# Sequence changes in a minibinder against a bacterial DUF2283 domain-containing protein

Target sequence: MQSDRIILNYQREDDILYVSFGQEGRKGVGLNLHANILLRFDRSTGEPLGLTFIDYSKLKMQTTIPLNDFSSTPEELQKTVRQILLAEPVCRFIEIDPHTFRNLAVINPSMEKVIAA

Starting binder sequence: MTVREKVKRHLKVAMKQGAGSTLSFYIEYLSDDLAEVVAIFESPKSLREIIFYIPRRDAEEIRELAKELGFREI

Predicted structure:
């Protein structure tokens, strides 16, 4: 039984939203999806650990955000990340067209409602 | 945004978050065109890595940036 608590930490002075998908301190790898968006995940299990949104207020106002650097990621890692981004819990925060995988949208203008019971 | 600015932004955010007190990095050249930069944030209780895939031609600039920010090359 894994913790399924989603924790949101918004730092107003820096406009950064941190999203955590479980236990803090787990060994993980961060990978840039965008200059302002980092995905952390456990590379050995494929489990998402967190998302970081830099300039969050600007990101949530955009209808499409390019995944500029994703194609430079090695193919093996791209497969893992694609599955993470399209599944729970990550898909609660970002929406990506699974056929093109070129752009994303930030979901959830009301972040406090995403806290899992 | 330049590669340098993007890398600096994410490294500084992780440092501010308190990801670790021992900061190291390495660069691996994957091809003539691509480099992998792995930044490592280590503490007694955790280890966190951030991986950047950047153009190979930018690798030296990123090496110098990491050193300026206090990362030790391994």
């Amino acid at each position: 039984m894994q913790s399924d608590r989603i924790i949101l930490n918004y730092q107003r002075e820096d406009d950064i939203l941190y999203v955590s998908f479980g236990q803090e301190g787990r060994k993980g790898v961060g990978l840039n999806l965008h200059a302002n968006i980092l995905l952390r995940f456990d590379r050995s299990t494929g489990e998402p650990l967190g998302l970081t949104f830099i300039d969050y207020s600007k990101l949530k106002m955009q209808t499409t955000i390019p995944l500029n650097d994703f194609s430079s990621t090695p193919e093996e890692l791209q497969k893992t990340v694609r599955q993470i981004l399209l599944a729970e819990p990550v898909c609660r925060f970002i929406e990506i067209d699974p056929h093109t995988f070129r752009n994303l949208a930030v979901i959830n203008p009301s972040m406090e409602k995403v806290i899992a019971a | 945004m330049t590669v340098r600015e993007k890398v600096k932004r994410h490294l500084k955010v992780a440092m501010k978050q308190g990801a670790g007190s021992t900061l190291s990095f390495y660069i691996e050249y994957l091809s003539d065109d691509l480099a992998e930069v792995v930044a490592i944030f280590e503490s007694p209780k955790s280890l966190r890595e951030i991986i950047f895939y950047i153009p190979r031609r930018d690798a030296e600039e990123i090496r110098e940036l990491a050193k300026e920010l206090g990362f030790r090359e391994i």

The structures and the effect of every change are computed predictions, not measurements.

## The first helix and the pairing strand

The first mutant combines V to Y at position 13 with L to Y at position 47, and ranks lower than the starting design. In the binder's first helix, V13 rests against target I16, Y18 and I54, whereas tyrosine keeps only I16. At position 47, in the third strand, either residue lies against target K27. The lost packing points to position 13, although the changes are not tested separately.

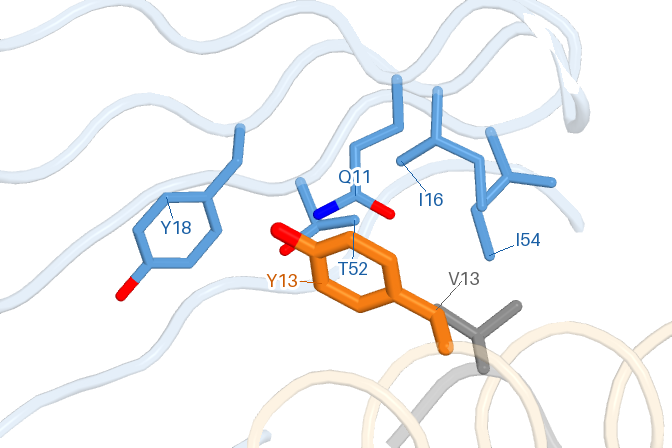
V to Y at position 13 near target I16, Y18 and I54, with the old side chain gray, the new one orange and target residues blue. The close-ups each come from a single predicted structure, whose polar contacts are dashed; the description keeps to bonds found in a majority of the models.

With I to T at position 51, the design ranks far lower. Binder I51 covers target V29 while its backbone hydrogen bonds to target G30, pairing a strand from each protein. The mutant cannot be placed reliably on the target, perhaps because the smaller, more polar threonine gives this pairing too little hydrophobic support.

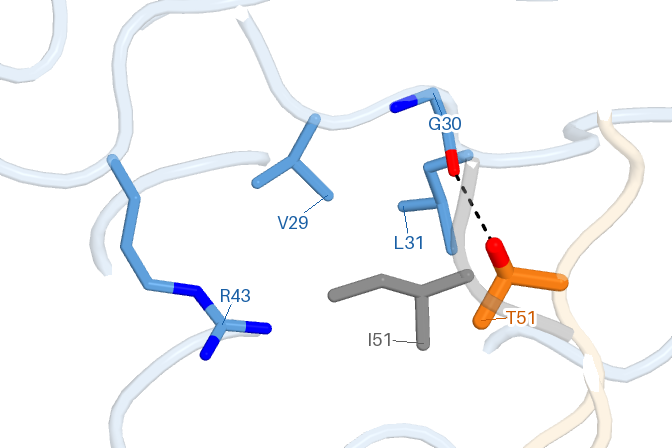
I to T at position 51, with target V29, G30 and L31.

I to L at position 51 ranks higher and becomes the running best. Leucine keeps both the contact with target V29 and the backbone bond to G30, so the contacts alone do not explain the gain. It branches farther from the backbone than isoleucine and may fit the same surface more comfortably.

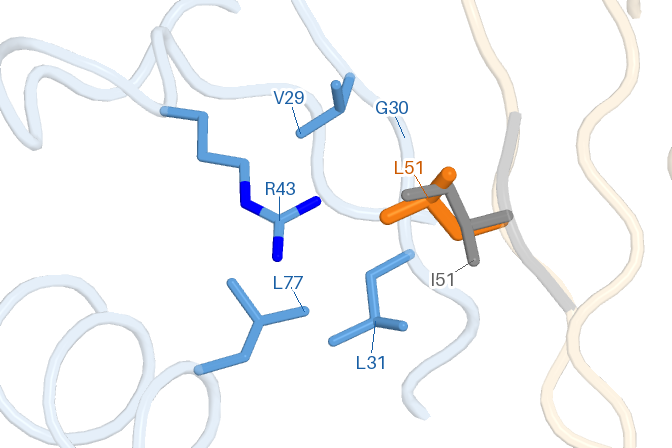
I to L at position 51, with target V29, G30, L31 and L77.

V to M at position 13 ranks far lower than the running best. Valine's contacts with target I16, Y18 and I54 give way to an uncertain placement of the binder. Together with the earlier tyrosine mutant, this suggests that the patch suits a compact side chain.

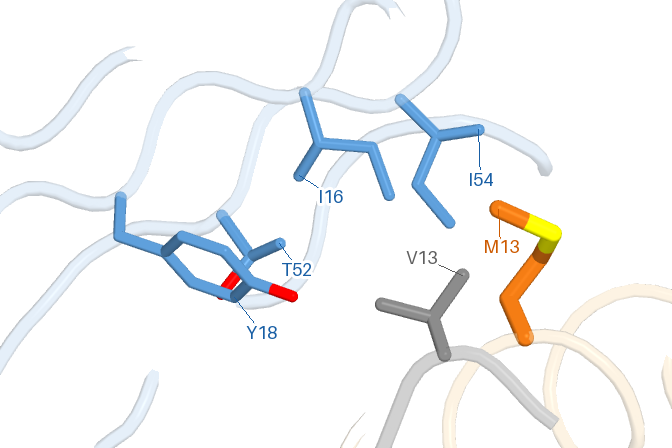
V to M at position 13, with target I16, Y18, T52 and I54.

M to F at position 1 leaves the ranking about the same and is not kept. Either side chain at the binder's terminus touches target A35, and an added contact between binder H10 and target L38 brings no evident benefit.

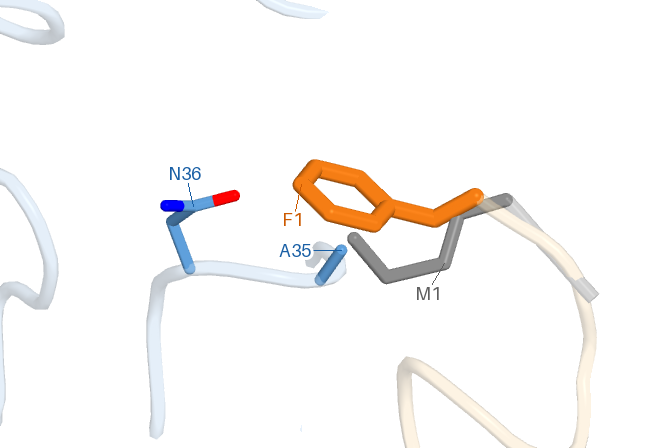
M to F at position 1, beside target A35 and N36.

A mutant carrying R to N at position 9 and L to Q at position 51 ranks far lower. In the running best, binder R9 hydrogen bonds to target N36 and leans on I54, while binder L51 covers target V29. No dependable arrangement emerges for the mutant. Glutamine, like threonine, puts a polar group at a hydrophobic contact, but shortening the side chain at position 9 could also contribute.

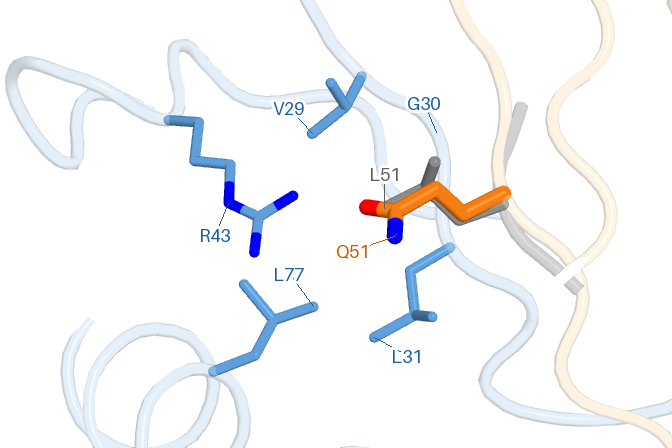
L to Q at position 51, laid onto the earlier design's pose, with target V29, G30 and L31.

## Polar contacts at target R40 and N36

Together, G to Y at position 18 and R to Q at position 48 rank higher, and both enter the running best. Binder R48 sits against target R40, bringing two positive charges close. The neutral glutamine instead hydrogen bonds to R40 and to the target backbone at R26 and G28. In a binder loop, the new tyrosine also hydrogen bonds to target R40, where glycine makes no consistent contact, while binder M1 leaves target A35. Charge relief and added hydrogen bonds are both plausible causes, and neither change can be credited alone.

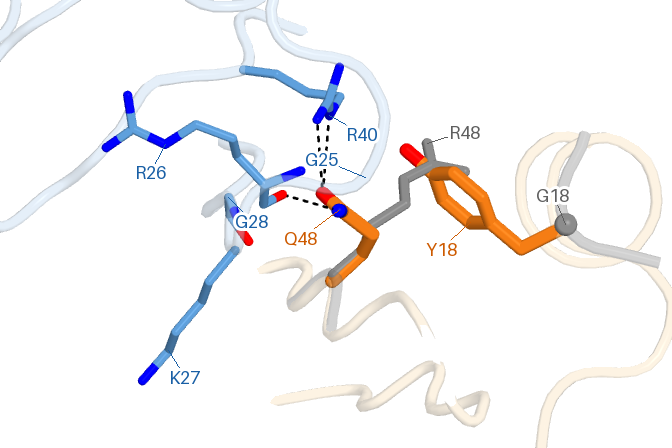
R to Q at position 48 and G to Y at position 18, with target R26, G28 and R40.

The mutant with R to Y at position 9 ranks lower. Tyrosine still meets target I54 but gives up the hydrogen bond to N36, and neighbouring binder H10 loses contacts with target H34 and N36. Arginine probably suits this spot because its flexible stem can pack while its tip donates a hydrogen bond.

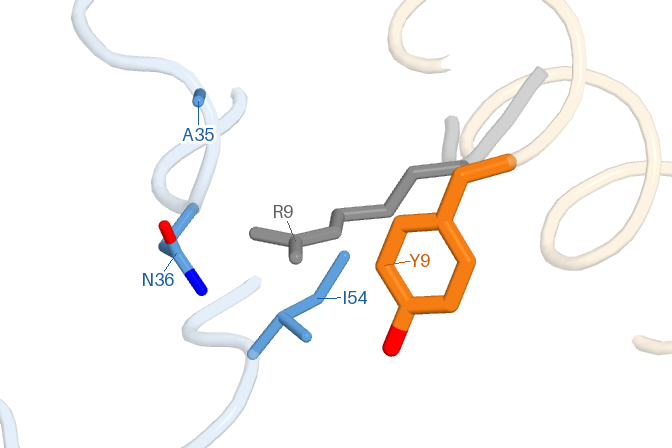
R to Y at position 9, with target A35, N36 and I54.

## The binder's sheet and the end of its first helix

Combining L to Y at position 34 with L to V at position 51 gives a design that ranks lower. In the binder's second strand, tyrosine turns a glancing contact with target S72 into a fuller one. Valine retains the contacts with target V29 and G30. Elsewhere, binder M1 regains target A35, but binder H10 loses its hydrogen bond to target N32, and binder V13 parts from target Y18. A preference for leucine over smaller or beta-branched residues would fit all the results at position 51, although valine's effect is not isolated.

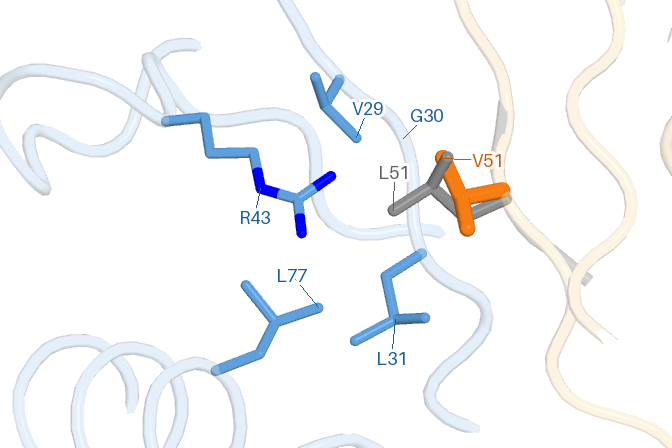
L to V at position 51, with target V29, G30 and L31.

E to S at position 49 ranks about level with the running best, so glutamate stays. Both residues hydrogen bond to target G28 and G30 through the backbone, which probably explains why the side chain matters little.

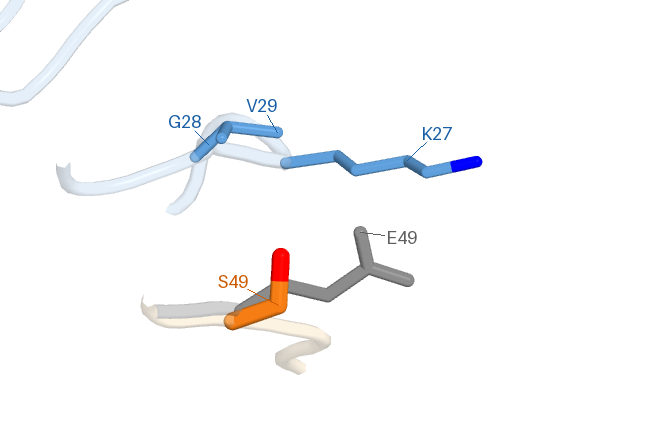
E to S at position 49, along target K27, G28 and V29.

When L to Y at position 34 is paired with F to L at position 52, the mutant ranks far lower. Tyrosine again settles against target S72. Leucine only grazes target N32, where the phenylalanine ring makes firm contact, and binder L47 loses a backbone hydrogen bond to target G28. The ring may help seat the strand, but the tyrosine could share responsibility, since both mutants carrying it rank lower.

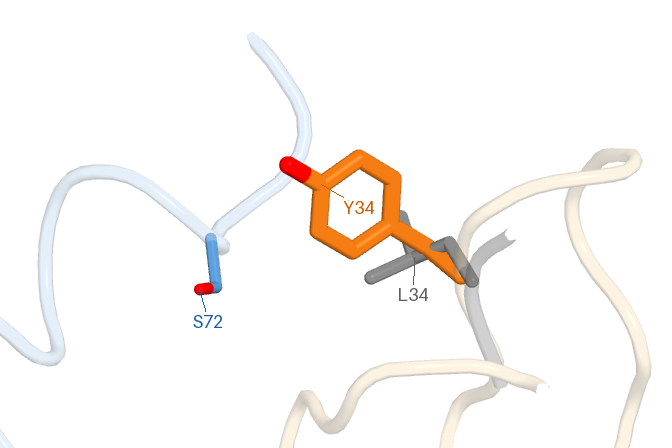
L to Y at position 34, beside target S72.

Q to M at position 17 with Y to R at position 53 ranks far lower. At the end of the binder's helix, methionine trades a contact with target Y18 for one with R40. Binder Y53 spans target L31, S72, T73, P74 and L77, of which arginine keeps only the polar S72 and T73. Binder R9 and H10 also lose hydrogen bonds, though some packing is gained elsewhere. Losing the ring's hydrophobic contacts is a likely cost, which this pair of changes cannot establish.

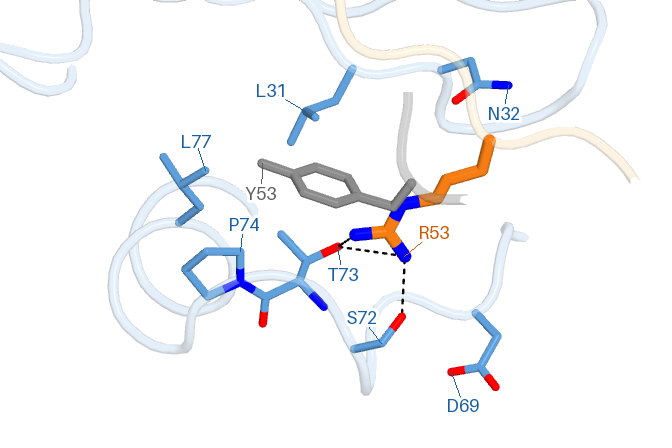
Y to R at position 53, with target L31, S72, T73, P74 and L77.

The design ranks lower with Q to L at position 17 and F to M at position 52. Leucine extends glutamine's contact with target Y18 to I16, T52 and I54, while methionine gives up target N32 and finds no stable partner. The binder shifts, gaining contacts that include a salt bridge from its E36 to target R43, but drawing its R9 away from target N36 and I54. More packing at one site evidently need not improve the whole interface.

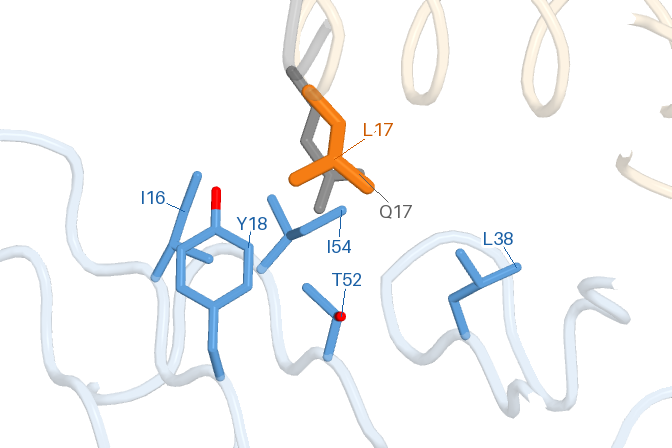
Q to L at position 17, with the old binder laid onto the new pose near target I16, Y18, T52 and I54.

On its own, Y to N at position 53 ranks far lower. The short, polar asparagine reaches only target T73, leaving L31, S72, P74 and L77, and binder H10 loses its bond to the backbone of target H34. This single change supports the inference from the arginine mutant that the site favors a broad aromatic ring.

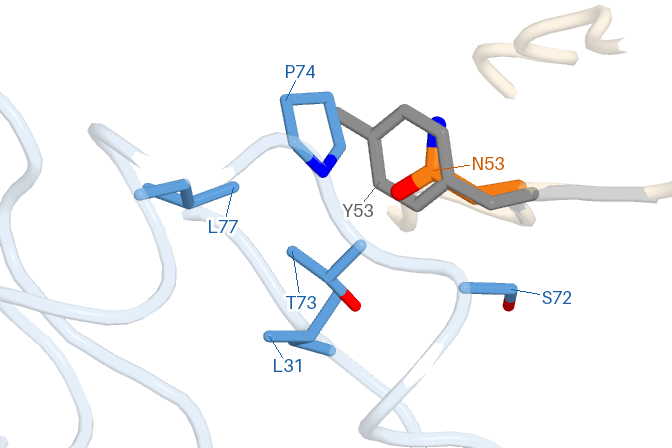
Y to N at position 53, with target L31, T73, P74 and L77.

The ranking hardly moves with Q to K at position 17, and the change is not carried forward. Lysine preserves the contact with target Y18 while placing a positive charge near target R40. Any repulsion appears minor, perhaps because the flexible tip can stay solvated.

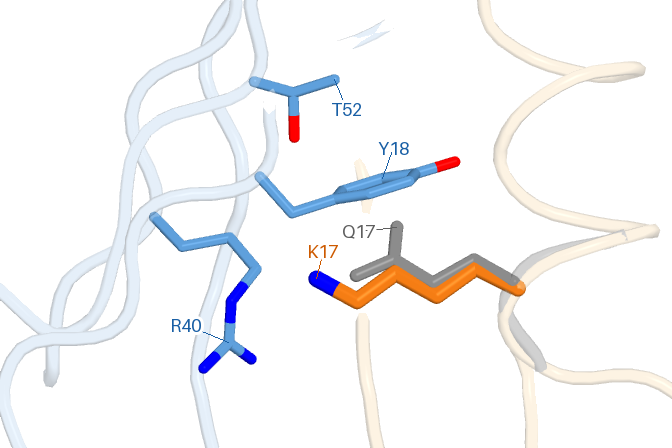
Q to K at position 17, with target Y18, R40 and T52.

## The surfaces around target N32 and S72

H to W at position 10 ranks higher and becomes the running best. Histidine, in the binder's first helix, contacts target N32, A35 and N36. Tryptophan keeps these contacts and the hydrogen bond to the A35 backbone, and extends to target I37, L38, T52 and I54. Binder R9 also gains a bond to the backbone of target A35, while binder V13 loses target I54. The larger ring's coverage of a mostly hydrophobic surface appears to outweigh the loss of histidine's hydrogen bonds to target N32 and H34.

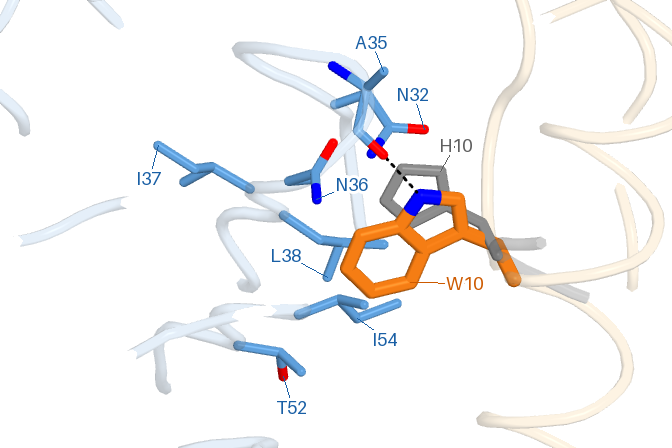
H to W at position 10, with target N32, A35, I37, L38, T52 and I54.

L to K at position 34 ranks about the same, leaving the running best unchanged. Leucine only brushes target S72, whereas lysine hydrogen bonds to its backbone. Such a bond may add little if water can satisfy the same groups.

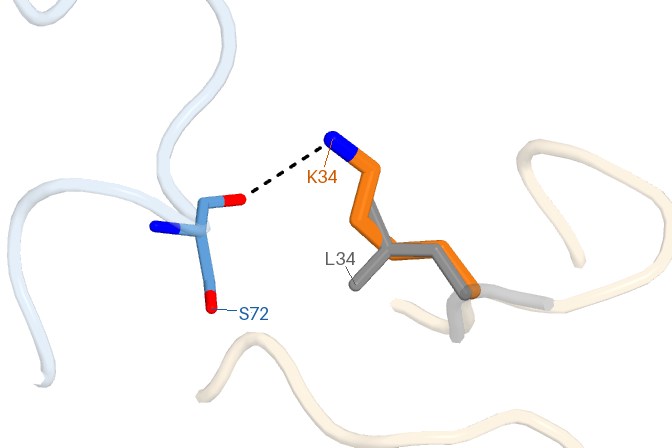
L to K at position 34, beside target S72.

## The whole interface

The best design overall carries H to W at position 10, G to Y at position 18, R to Q at position 48 and I to L at position 51. It ranks far higher than the start, and its interface is predicted with confidence.

Final binder sequence: MTVREKVKRWLKVAMKQYAGSTLSFYIEYLSDDLAEVVAIFESPKSLQEILFYIPRRDAEEIRELAKELGFREI

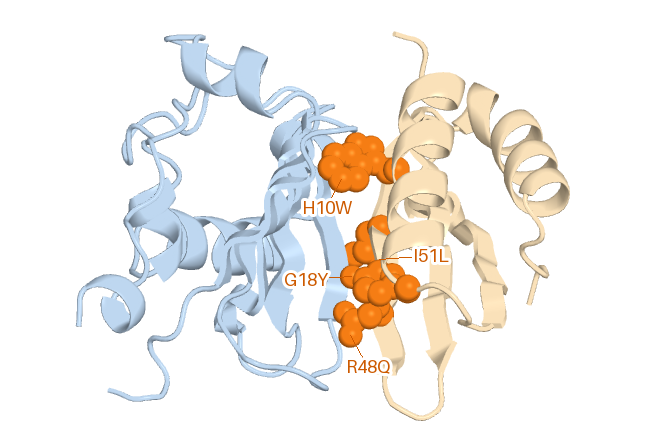
The final complex, with the target pale blue, the binder pale orange and side chains that differ from the start as orange spheres.

The predictions favor a binder that pairs a strand with target G28 and G30 and supports it with hydrophobic side chains. Leucine is the preferred residue tried at position 51, over target V29, and tyrosine at position 53, against target L31 and S72 to P74. Phenylalanine is worth retaining at position 52, although the evidence comes from paired changes and it is not among the final contacts. Position 49 works mainly through its backbone and accepts serine.

On the binder's helix, the predictions favor a large aromatic residue at position 10, a compact hydrophobic one at 13, and an arginine at 9 that reaches target N36. Near target R40, they favor neutral hydrogen-bonding residues at binder positions 18 and 48, tested only together. The single changes at positions 1, 17 and 34 make little difference. The choices predicted to be worth avoiding are polar residues at position 51, longer or bulkier ones at 13, and loss of the ring at 53.